# Nanobody mutations at a Methanopyri methyltransferase interface

A loop glutamate stands out on this face of the target, a SAM-dependent methyltransferase from Methanopyri: it lies beside a hydrophobic helical patch and meets charged, aromatic and aliphatic side chains of a 113-residue nanobody. All structures and outcomes here are computed predictions, untested by experiment.

Target: MTRSHVVFDVGLYRRLAEELVRDGDVVVEVGAAAGDTTVRLAERAGLVIAFEKSREMFEILRERVEGLDNVVALNEDGFEIGEVLRRTEDVDVVFIDVGGGAQPRLPLALWEAYFRVFEPREIVVRNRRLCRLLGTVEFVEEV

Starting nanobody: DVQLQASGGGSVQAGGSLRLSCVASQNIFGGLITGWYRQVPGSQRERVALIYLDIIVDAGSVEGRFTISRDNAKNSIYLQMNNLKPEDSAVYYCRAKKRRDYWGQGTQVTVSS

Predicted complex (target, then binder):
């Protein structure tokens, strides 16, 4: 059963990157930026597939992960599921931190997409507005 | 539970063609990662082709000679195998995957030189 975590800040996001990844896990990271979280994921993962859509940030990411045999950095949109499937049919952990923070729609859509395709063990999403929206949720069960 | 039934294997001379079929007991192929794998005794299963929605991923080892397709109306996936070589001889398995793996029973393909 998938466990999902929605977090407010990058500090907690990166702590979860260190805590939730098990040796040998296949990890997908969407929104890798400069690779600060990527390198932490790579410490225990068997494979990290890191997406960064910004060309400028991707060049920094690529340099940051140079020499790490277990990281595949892609200058692609994280919605490119085919790029994941080229490399693995199983994904254990997904990390989603996609830019702006102004709209929860993008991180929510990525969350749903990766849950539907892979049902990973863990999903972590960083988005302040999504956290606030989910904080209003009450699951109502009536007969 | 979902049952997968593979068929269409057989013996053929090198250069020939075969079409494998896999029928599911339920309408599942439209929403799952599905594909074909092959295995020679004593080796691990090798992915041959995979389809998910409109995404297709082929193994480099088949060099474009095999084509996977899906027919949702018939709850089926297919593998069209052209220009067969002796090294393609194997048991071919279909697979559907989400949380669970569903495997067909296999169908033998034998290619003689």
């Amino acid at each position: 059963m998938t466990r999902s975590h929605v977090v407010f800040d990058v500090g907690l996001y990166r702590r979860l990157a260190e805590e939730l990844v098990r040796d040998g896990d296949v990890v997908v990271e969407v929104g890798a930026a400069a690779g600060d979280t990527t390198v932490r994921l790579a410490e225990r993962a068997g494979l990290v597939i890191a997406f960064e859509k910004s060309r400028e940030m991707f060049e920094i990411l690529r340099e940051r992960v140079e020499g790490l045999d277990n990281v595949v950095a892609l200058n692609e949109d994280g919605f490119e599921i085919g790029e994941v499937l080229r490399r693995t049919e199983d994904v254990d952990v997904v990390f989603i931190d996609v830019g702006g923070g102004a709209q929860p729609r993008l991180p929510l859509a990525l969350w749903e997409a990766y849950f539907r395709v892979f049902e990973p063990r863990e999903i972590v999403v960083r988005n302040r507005r999504l956290c606030r929206l989910l904080g209003t949720v009450e699951f109502v069960e009536e007969v | 539970d979902v049952q997968l039934q593979a068929s269409g294997g057989g013996s053929v001379q090198a250069g020939g063609s075969l079409r494998l079929s896999c029928v599911a007991s339920q309408n599942i192929f439209g929403g799952l990662i599905t594909g074909w794998y092959r295995q020679v005794p004593g080796s691990q299963r090798e992915r041959v082709a995979l389809i998910y929605l409109d995404i297709i991923v082929d193994a480099g080892s088949v060099e474009g000679r095999f084509t996977i397709s899906r027919d949702n109306a018939k709850n089926s996936i297919y593998l069209q195998m052209n220009n067969l070589k002796p090294e393609d001889s194997a048991v071919y398995y279909c697979r559907a995957k989400k949380r669970r793996d569903y495997w067909g029973q296999g169908t033998q393909v034998t290619v003689s030189s």

Numbering is sequential along each chain, not an antibody scheme. The glutamate, target Glu89, forms salt bridges with binder Arg47 and Arg95 and a hydrogen bond with binder Tyr37. Each mutant derives from the current lead, initially the starting nanobody.

## 1. p.Ile33Trp + p.Leu50His

Given these mutations, the model would expect greatly diminished binding. Binder Ile33 in CDR1 rests against target Leu85, Val117 and Phe118, and CDR2 Leu50 against target Glu89. The mutant has no reliable placement. Tryptophan may crowd the patch, but histidine's effect cannot be separated out.

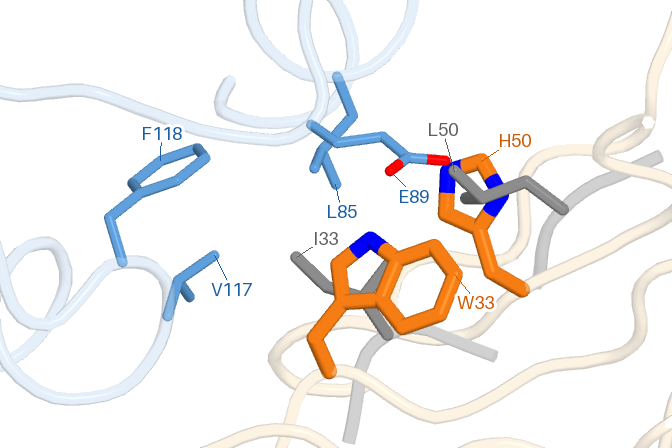
p.Ile33Trp + p.Leu50His, old side chains gray and new orange, with target Leu85, Glu89, Val117 and Phe118 in blue. Each close-up shows one of several predicted models, with close polar atoms joined by dashes; the text goes by what most predictions agree on, which may be fewer bonds.

## 2. p.Gly30Ala

The binder bearing p.Gly30Ala is predicted to engage the target about as tightly as the current lead does. Neither residue makes steady target contact from this CDR1 position, and glycine stays.

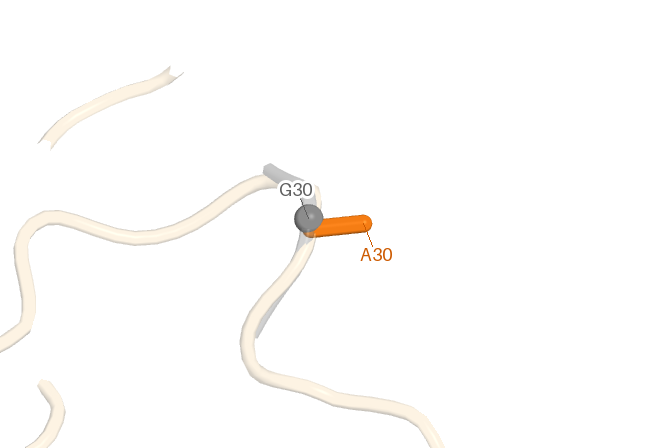
p.Gly30Ala, with no target residue close enough to draw.

## 3. p.Tyr52Val + p.Lys98Tyr

According to the structural model, this pair sharply decreases binding. It removes a CDR2 ring lying against target Val117 and a CDR3 charge paired with target Glu119. Either loss could matter, and the new contacts are uncertain.

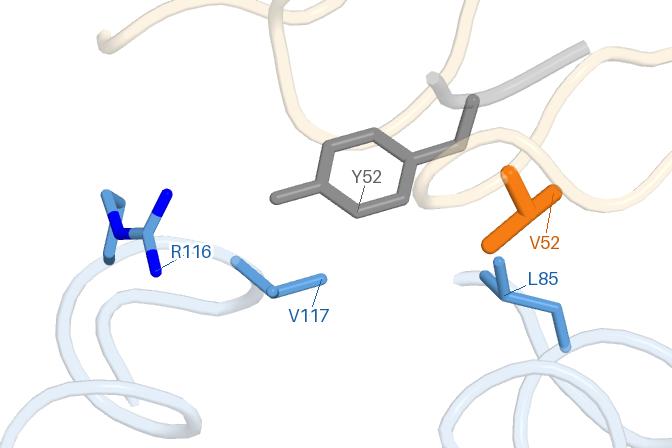
p.Tyr52Val overlaid on the earlier pose, with target Leu85, Arg116 and Val117.

## 4. p.Leu50His + p.Val57Tyr

With these mutations, the model expects much weaker binding. CDR2 Val57 sits against target Leu85 and Arg86, where tyrosine may be too bulky. Histidine also replaces the binder leucine beside target Glu89, and no dependable complex emerges to distinguish the effects.

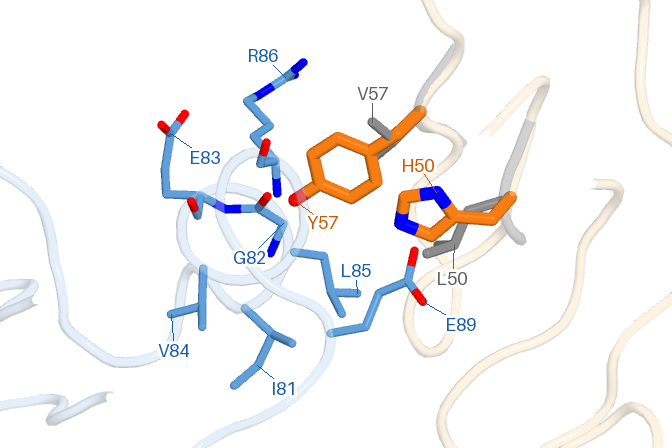
p.Leu50His + p.Val57Tyr on the earlier pose, with target residues including Leu85, Arg86 and Glu89.

## 5. p.Leu50Gln + p.Arg95Val

This mutant is predicted to bind far less tightly than the current lead. Both original side chains meet target Glu89. Valine cannot replace the CDR3 arginine's salt bridge, and glutamine makes a nonpolar neighbor polar, which may explain why the binder finds no settled position.

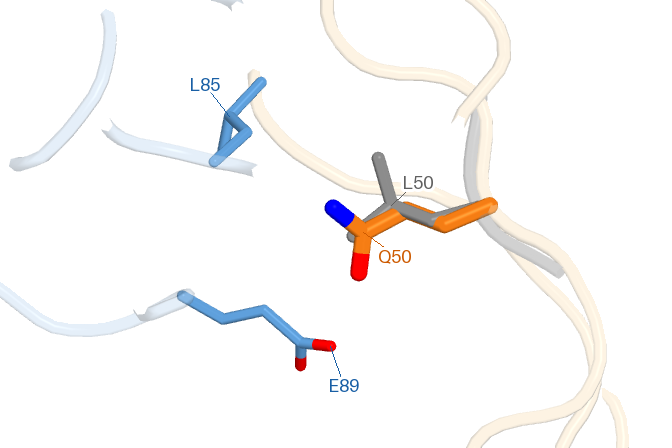
p.Leu50Gln on the earlier pose, with target Leu85 and Glu89.

## 6. p.Leu50Asn + p.Tyr52Met + p.Lys97His

In the model, these mutations greatly decrease binding. The original binder residues meet target Glu89, Val117 and Asp90, respectively; their replacements cannot be located reliably. Histidine, usually neutral, is probably a poor substitute in the salt bridge from CDR3 Lys97 to target Asp90.

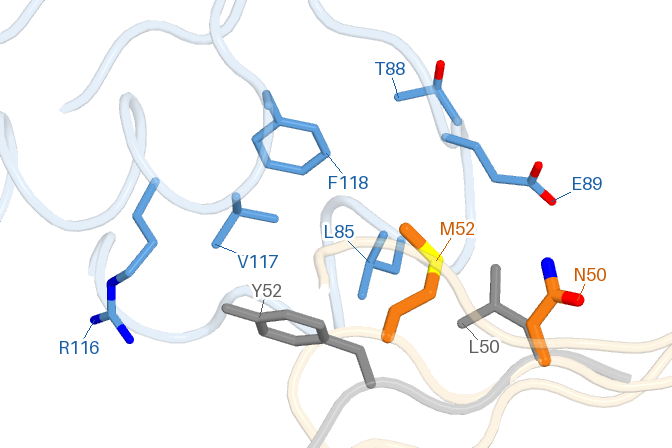
p.Leu50Asn + p.Tyr52Met on the earlier pose, with target residues including Leu85, Glu89 and Val117.

## 7. p.Ile55Met + p.Val57Thr

Given this pair, expected binding is severely diminished. CDR2 Ile55 covers target Ile81 and Gly82, while binder Val57 covers target Leu85 and Arg86. Flexible methionine and polar threonine may fit this helix less well, although the mutant's geometry is unresolved.

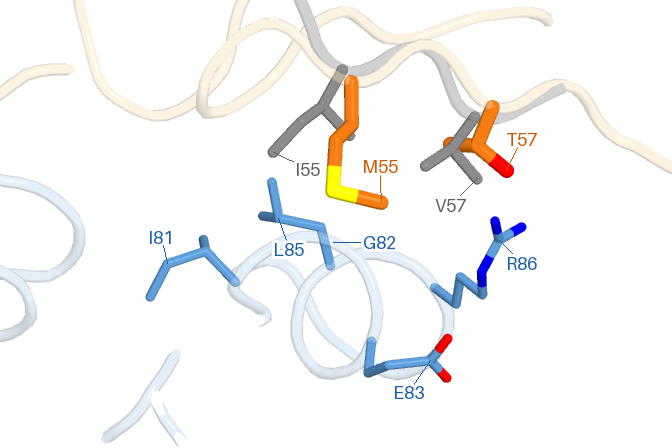
p.Ile55Met + p.Val57Thr on the earlier pose, with target Ile81, Gly82, Glu83, Leu85 and Arg86.

## 8. p.Tyr52Leu + p.Ile55Leu + p.Lys97Arg

The binder bearing these mutations has a far weaker predicted hold than the current lead. Contacts with target Val117, Ile81, Gly82 and Asp90 give way to an uncertain arrangement. Hydrophobicity at binder position 55 and charge at 97 are preserved, so altered shape or the missing ring may be responsible.

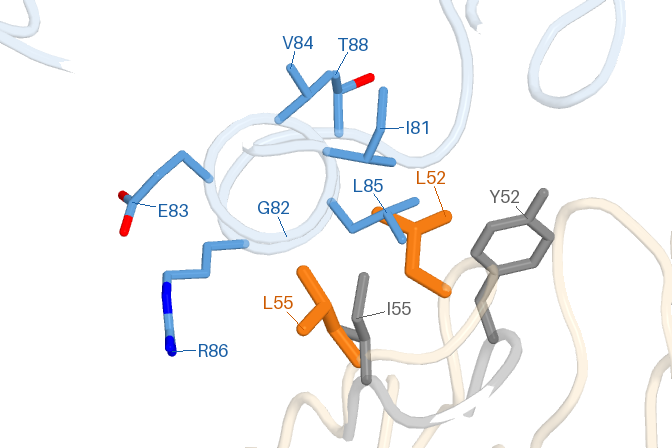
p.Tyr52Leu + p.Ile55Leu on the earlier pose, with target residues including Ile81, Gly82 and Leu85.

## 9. p.Lys97Tyr + p.Arg99Ser

According to the model, this pair strongly decreases binding. Binder Lys97 and Arg99 form salt bridges with target Asp90 and Glu119, respectively. Neutral replacements plausibly weaken CDR3's attraction to these acidic loops, and no convincing complex results.

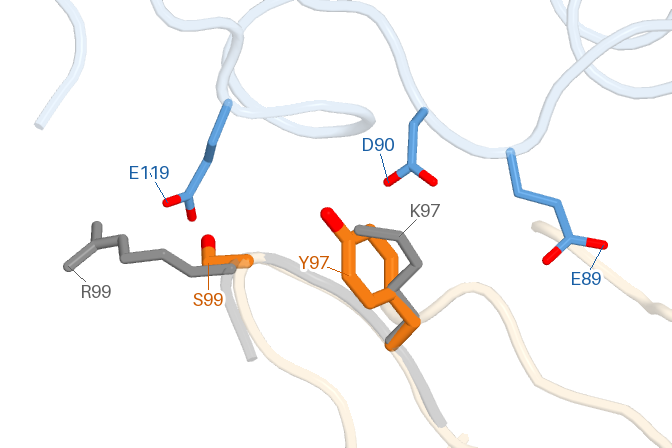
p.Lys97Tyr + p.Arg99Ser on the earlier pose, with target Glu89, Asp90 and Glu119.

## 10. p.Gly31Thr + p.Val57Ile + p.Asp101Ser

Given these mutations, the model would expect improved binding, and the mutant becomes the current lead. Binder Ile57 keeps valine's contacts with target Leu85 and Arg86 while offering more nonpolar surface. Binder positions 31 (CDR1) and 101 (CDR3) lack steady target contact before and after. Elsewhere, binder Arg47 gains packing against target Glu89, and binder Arg99 against target Met1. No single mutation can be credited.

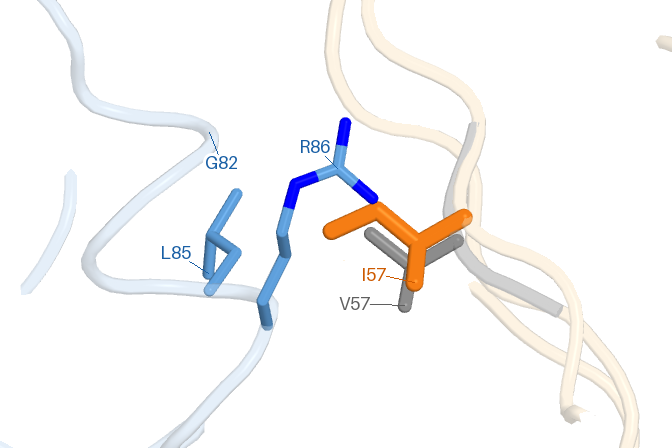
p.Val57Ile with target Gly82, Leu85 and Arg86.

## 11. p.Leu32His

The binder bearing p.Leu32His is predicted to engage the target more tightly than the current lead, and replaces it. Neither side chain consistently touches the target from this CDR1 position, so direct contacts do not explain the gain.

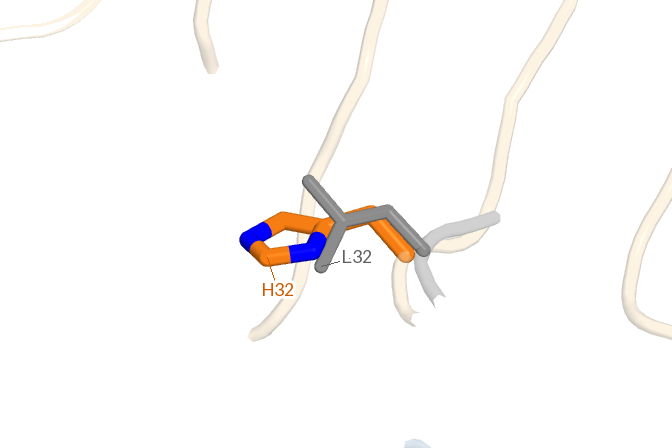
p.Leu32His, with no target residue in drawing range.

## 12. p.Leu50Val + p.Lys97Arg + p.Lys98Arg

In the model, this combination sharply decreases binding. In the current lead, binder Lys97 pairs with target Asp90 and hydrogen-bonds to the target Glu89 backbone, while binder Lys98 lies against target Glu119. The mutant keeps its charge yet docks unreliably, suggesting that bulkier arginines, or the shorter valine beside target Glu89, fit poorly.

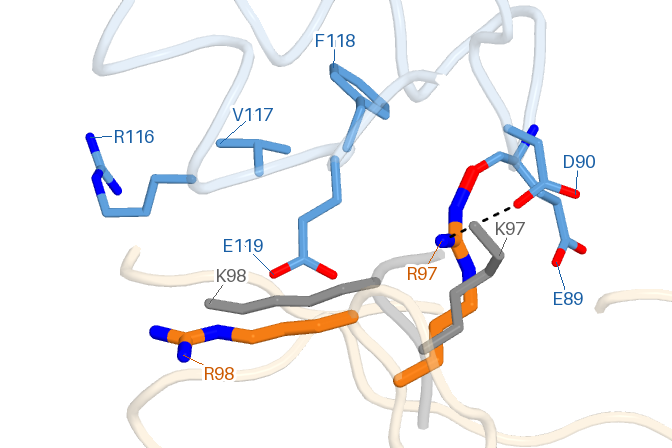
p.Lys97Arg + p.Lys98Arg with target residues including Glu89, Asp90 and Glu119.

## 13. p.Ile33Phe

Given p.Ile33Phe, the model expects greatly diminished binding. Like isoleucine, phenylalanine meets target Leu85, Val117 and Phe118. Binder Ile55 and Ile57 gain helix contacts, but binder Tyr52 loses its contact with target Leu85, and binder Lys97 its hydrogen bond to the target Glu89 backbone. The larger ring may shift the whole interface despite keeping the same neighbors.

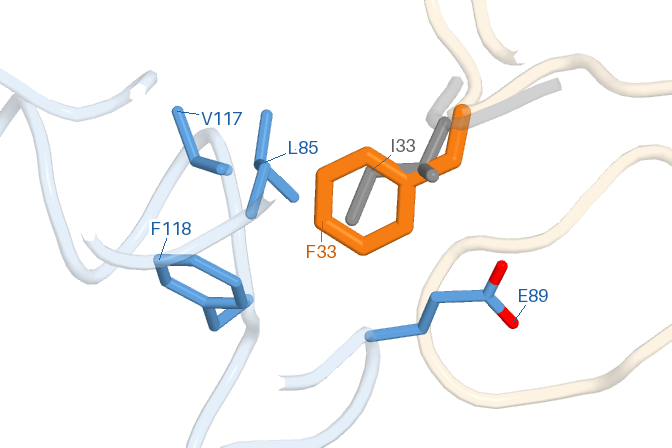
p.Ile33Phe with target Leu85, Glu89, Val117 and Phe118.

## 14. p.Gly30Ala

In this newer background, the binder bearing p.Gly30Ala is predicted to bind about as tightly as the current lead. The position again lacks lasting target contact, with or without the methyl group, and the mutation is not kept.

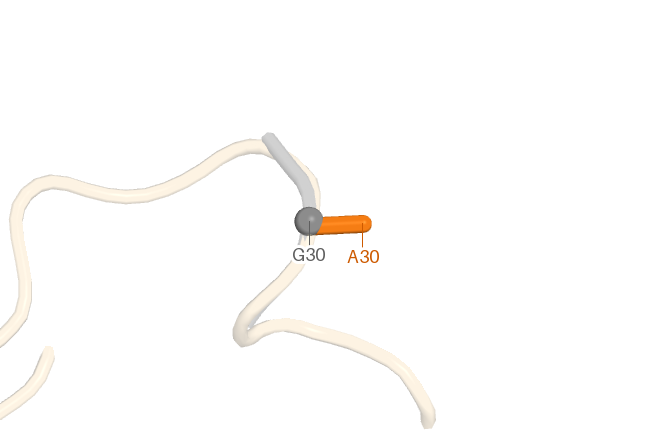
p.Gly30Ala, with no target residue near enough to show.

## 15. p.Leu53Gly + p.Asp58Leu

According to the structural model, this pair increases binding, and both mutations enter the current lead. Neither CDR2 position steadily touches the target before or after. However, binder Tyr52 gains a hydrogen bond to target Arg116, binder Ile55 reaches target Leu85, and binder Lys97 trades its hydrogen bond to target Glu89 for packing. The loop may settle differently, through either mutation or both.

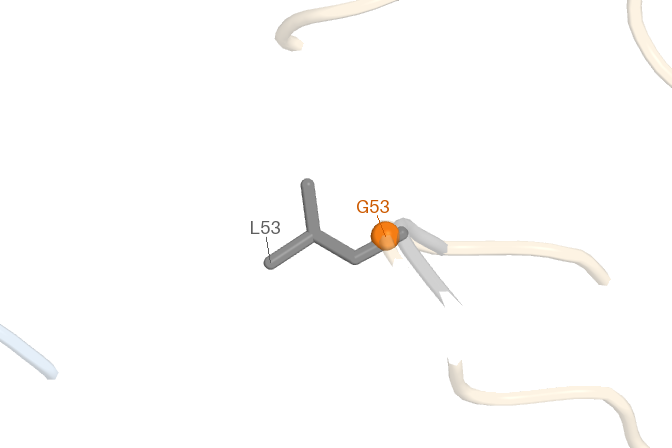
p.Leu53Gly, with no target residue close enough to appear.

## 16. p.Leu50Phe + p.Ile55Val + p.Ile57Val

With these mutations, expected binding is much diminished. Binder Phe50 keeps target Glu89 but loses Leu85. Binder Val55 loses target Ile81 and only grazes Gly82 and Leu85, suggesting insufficient reach. Binder Val57, the starting residue, retains target Leu85 and Arg86 and seems a less likely cause.

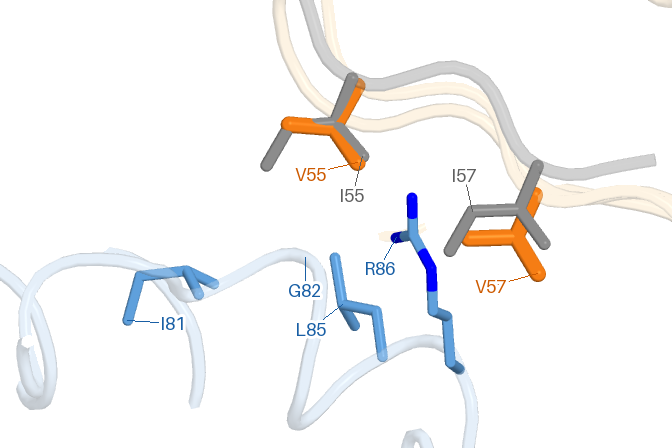
p.Ile55Val + p.Ile57Val with target Ile81, Gly82, Leu85 and Arg86.

## 17. p.Leu50Ile + p.Lys98Tyr + p.Arg99Asn

This mutant is predicted to engage the target far less tightly than the current lead does. Binder Leu50 touches target Leu85 and Glu89, and binder Lys98 pairs with target Glu119. Binder Arg99 reaches target Met1 and hydrogen-bonds to the target backbone at Glu119 and Pro120. Lost charge, shorter reach or altered branching could each explain the mutant's uncertain placement.

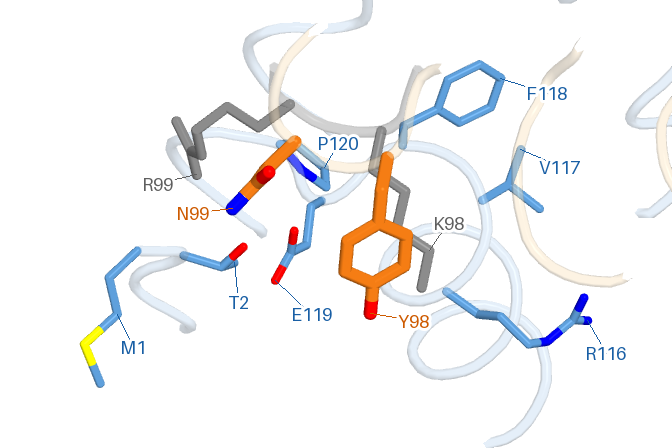
p.Lys98Tyr + p.Arg99Asn with target residues including Met1, Glu119 and Pro120.

## Final design and target preferences

Mutant 15 is the best design, with far stronger predicted binding than the start and a confidently modelled interface. It carries p.Gly31Thr + p.Leu32His + p.Leu53Gly + p.Val57Ile + p.Asp58Leu + p.Asp101Ser.

Final nanobody: DVQLQASGGGSVQAGGSLRLSCVASQNIFGTHITGWYRQVPGSQRERVALIYGDIIILAGSVEGRFTISRDNAKNSIYLQMNNLKPEDSAVYYCRAKKRRSYWGQGTQVTVSS

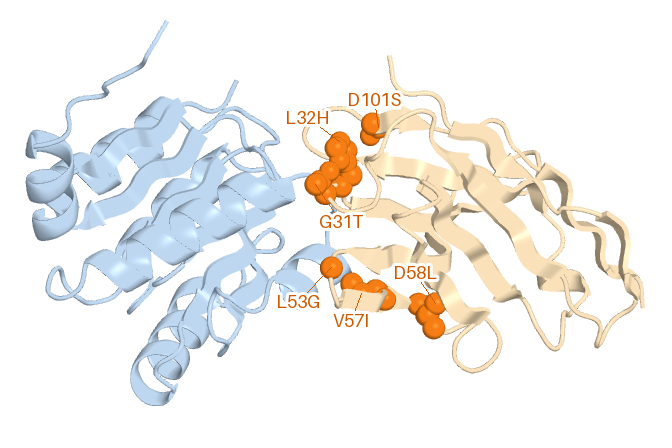
The final complex, target pale blue and binder pale orange, with side chains that differ from the start as orange spheres.

The predictions favor branched aliphatic side chains around target Leu85, supplied by binder Ile33, Leu50, Ile55 and Ile57. Binder Tyr52 adds a ring against target Val117 and a hydrogen bond to target Arg116. The acidic loops favor polar and positive partners: binder Tyr37, Arg47 and Arg95 for target Glu89, binder Lys97 for target Asp90, and binder Lys98 and Arg99 around target Glu119.

The predictions disfavor an aromatic residue at binder position 33. They also argue against replacing binder Leu50, Tyr52, Ile55 or the basic CDR3 residues, even conservatively, though that evidence comes only from combined mutations. Predicted gains come with preserving this core, slightly enlarging binder position 57, and varying nearby loop residues that make no steady target contact.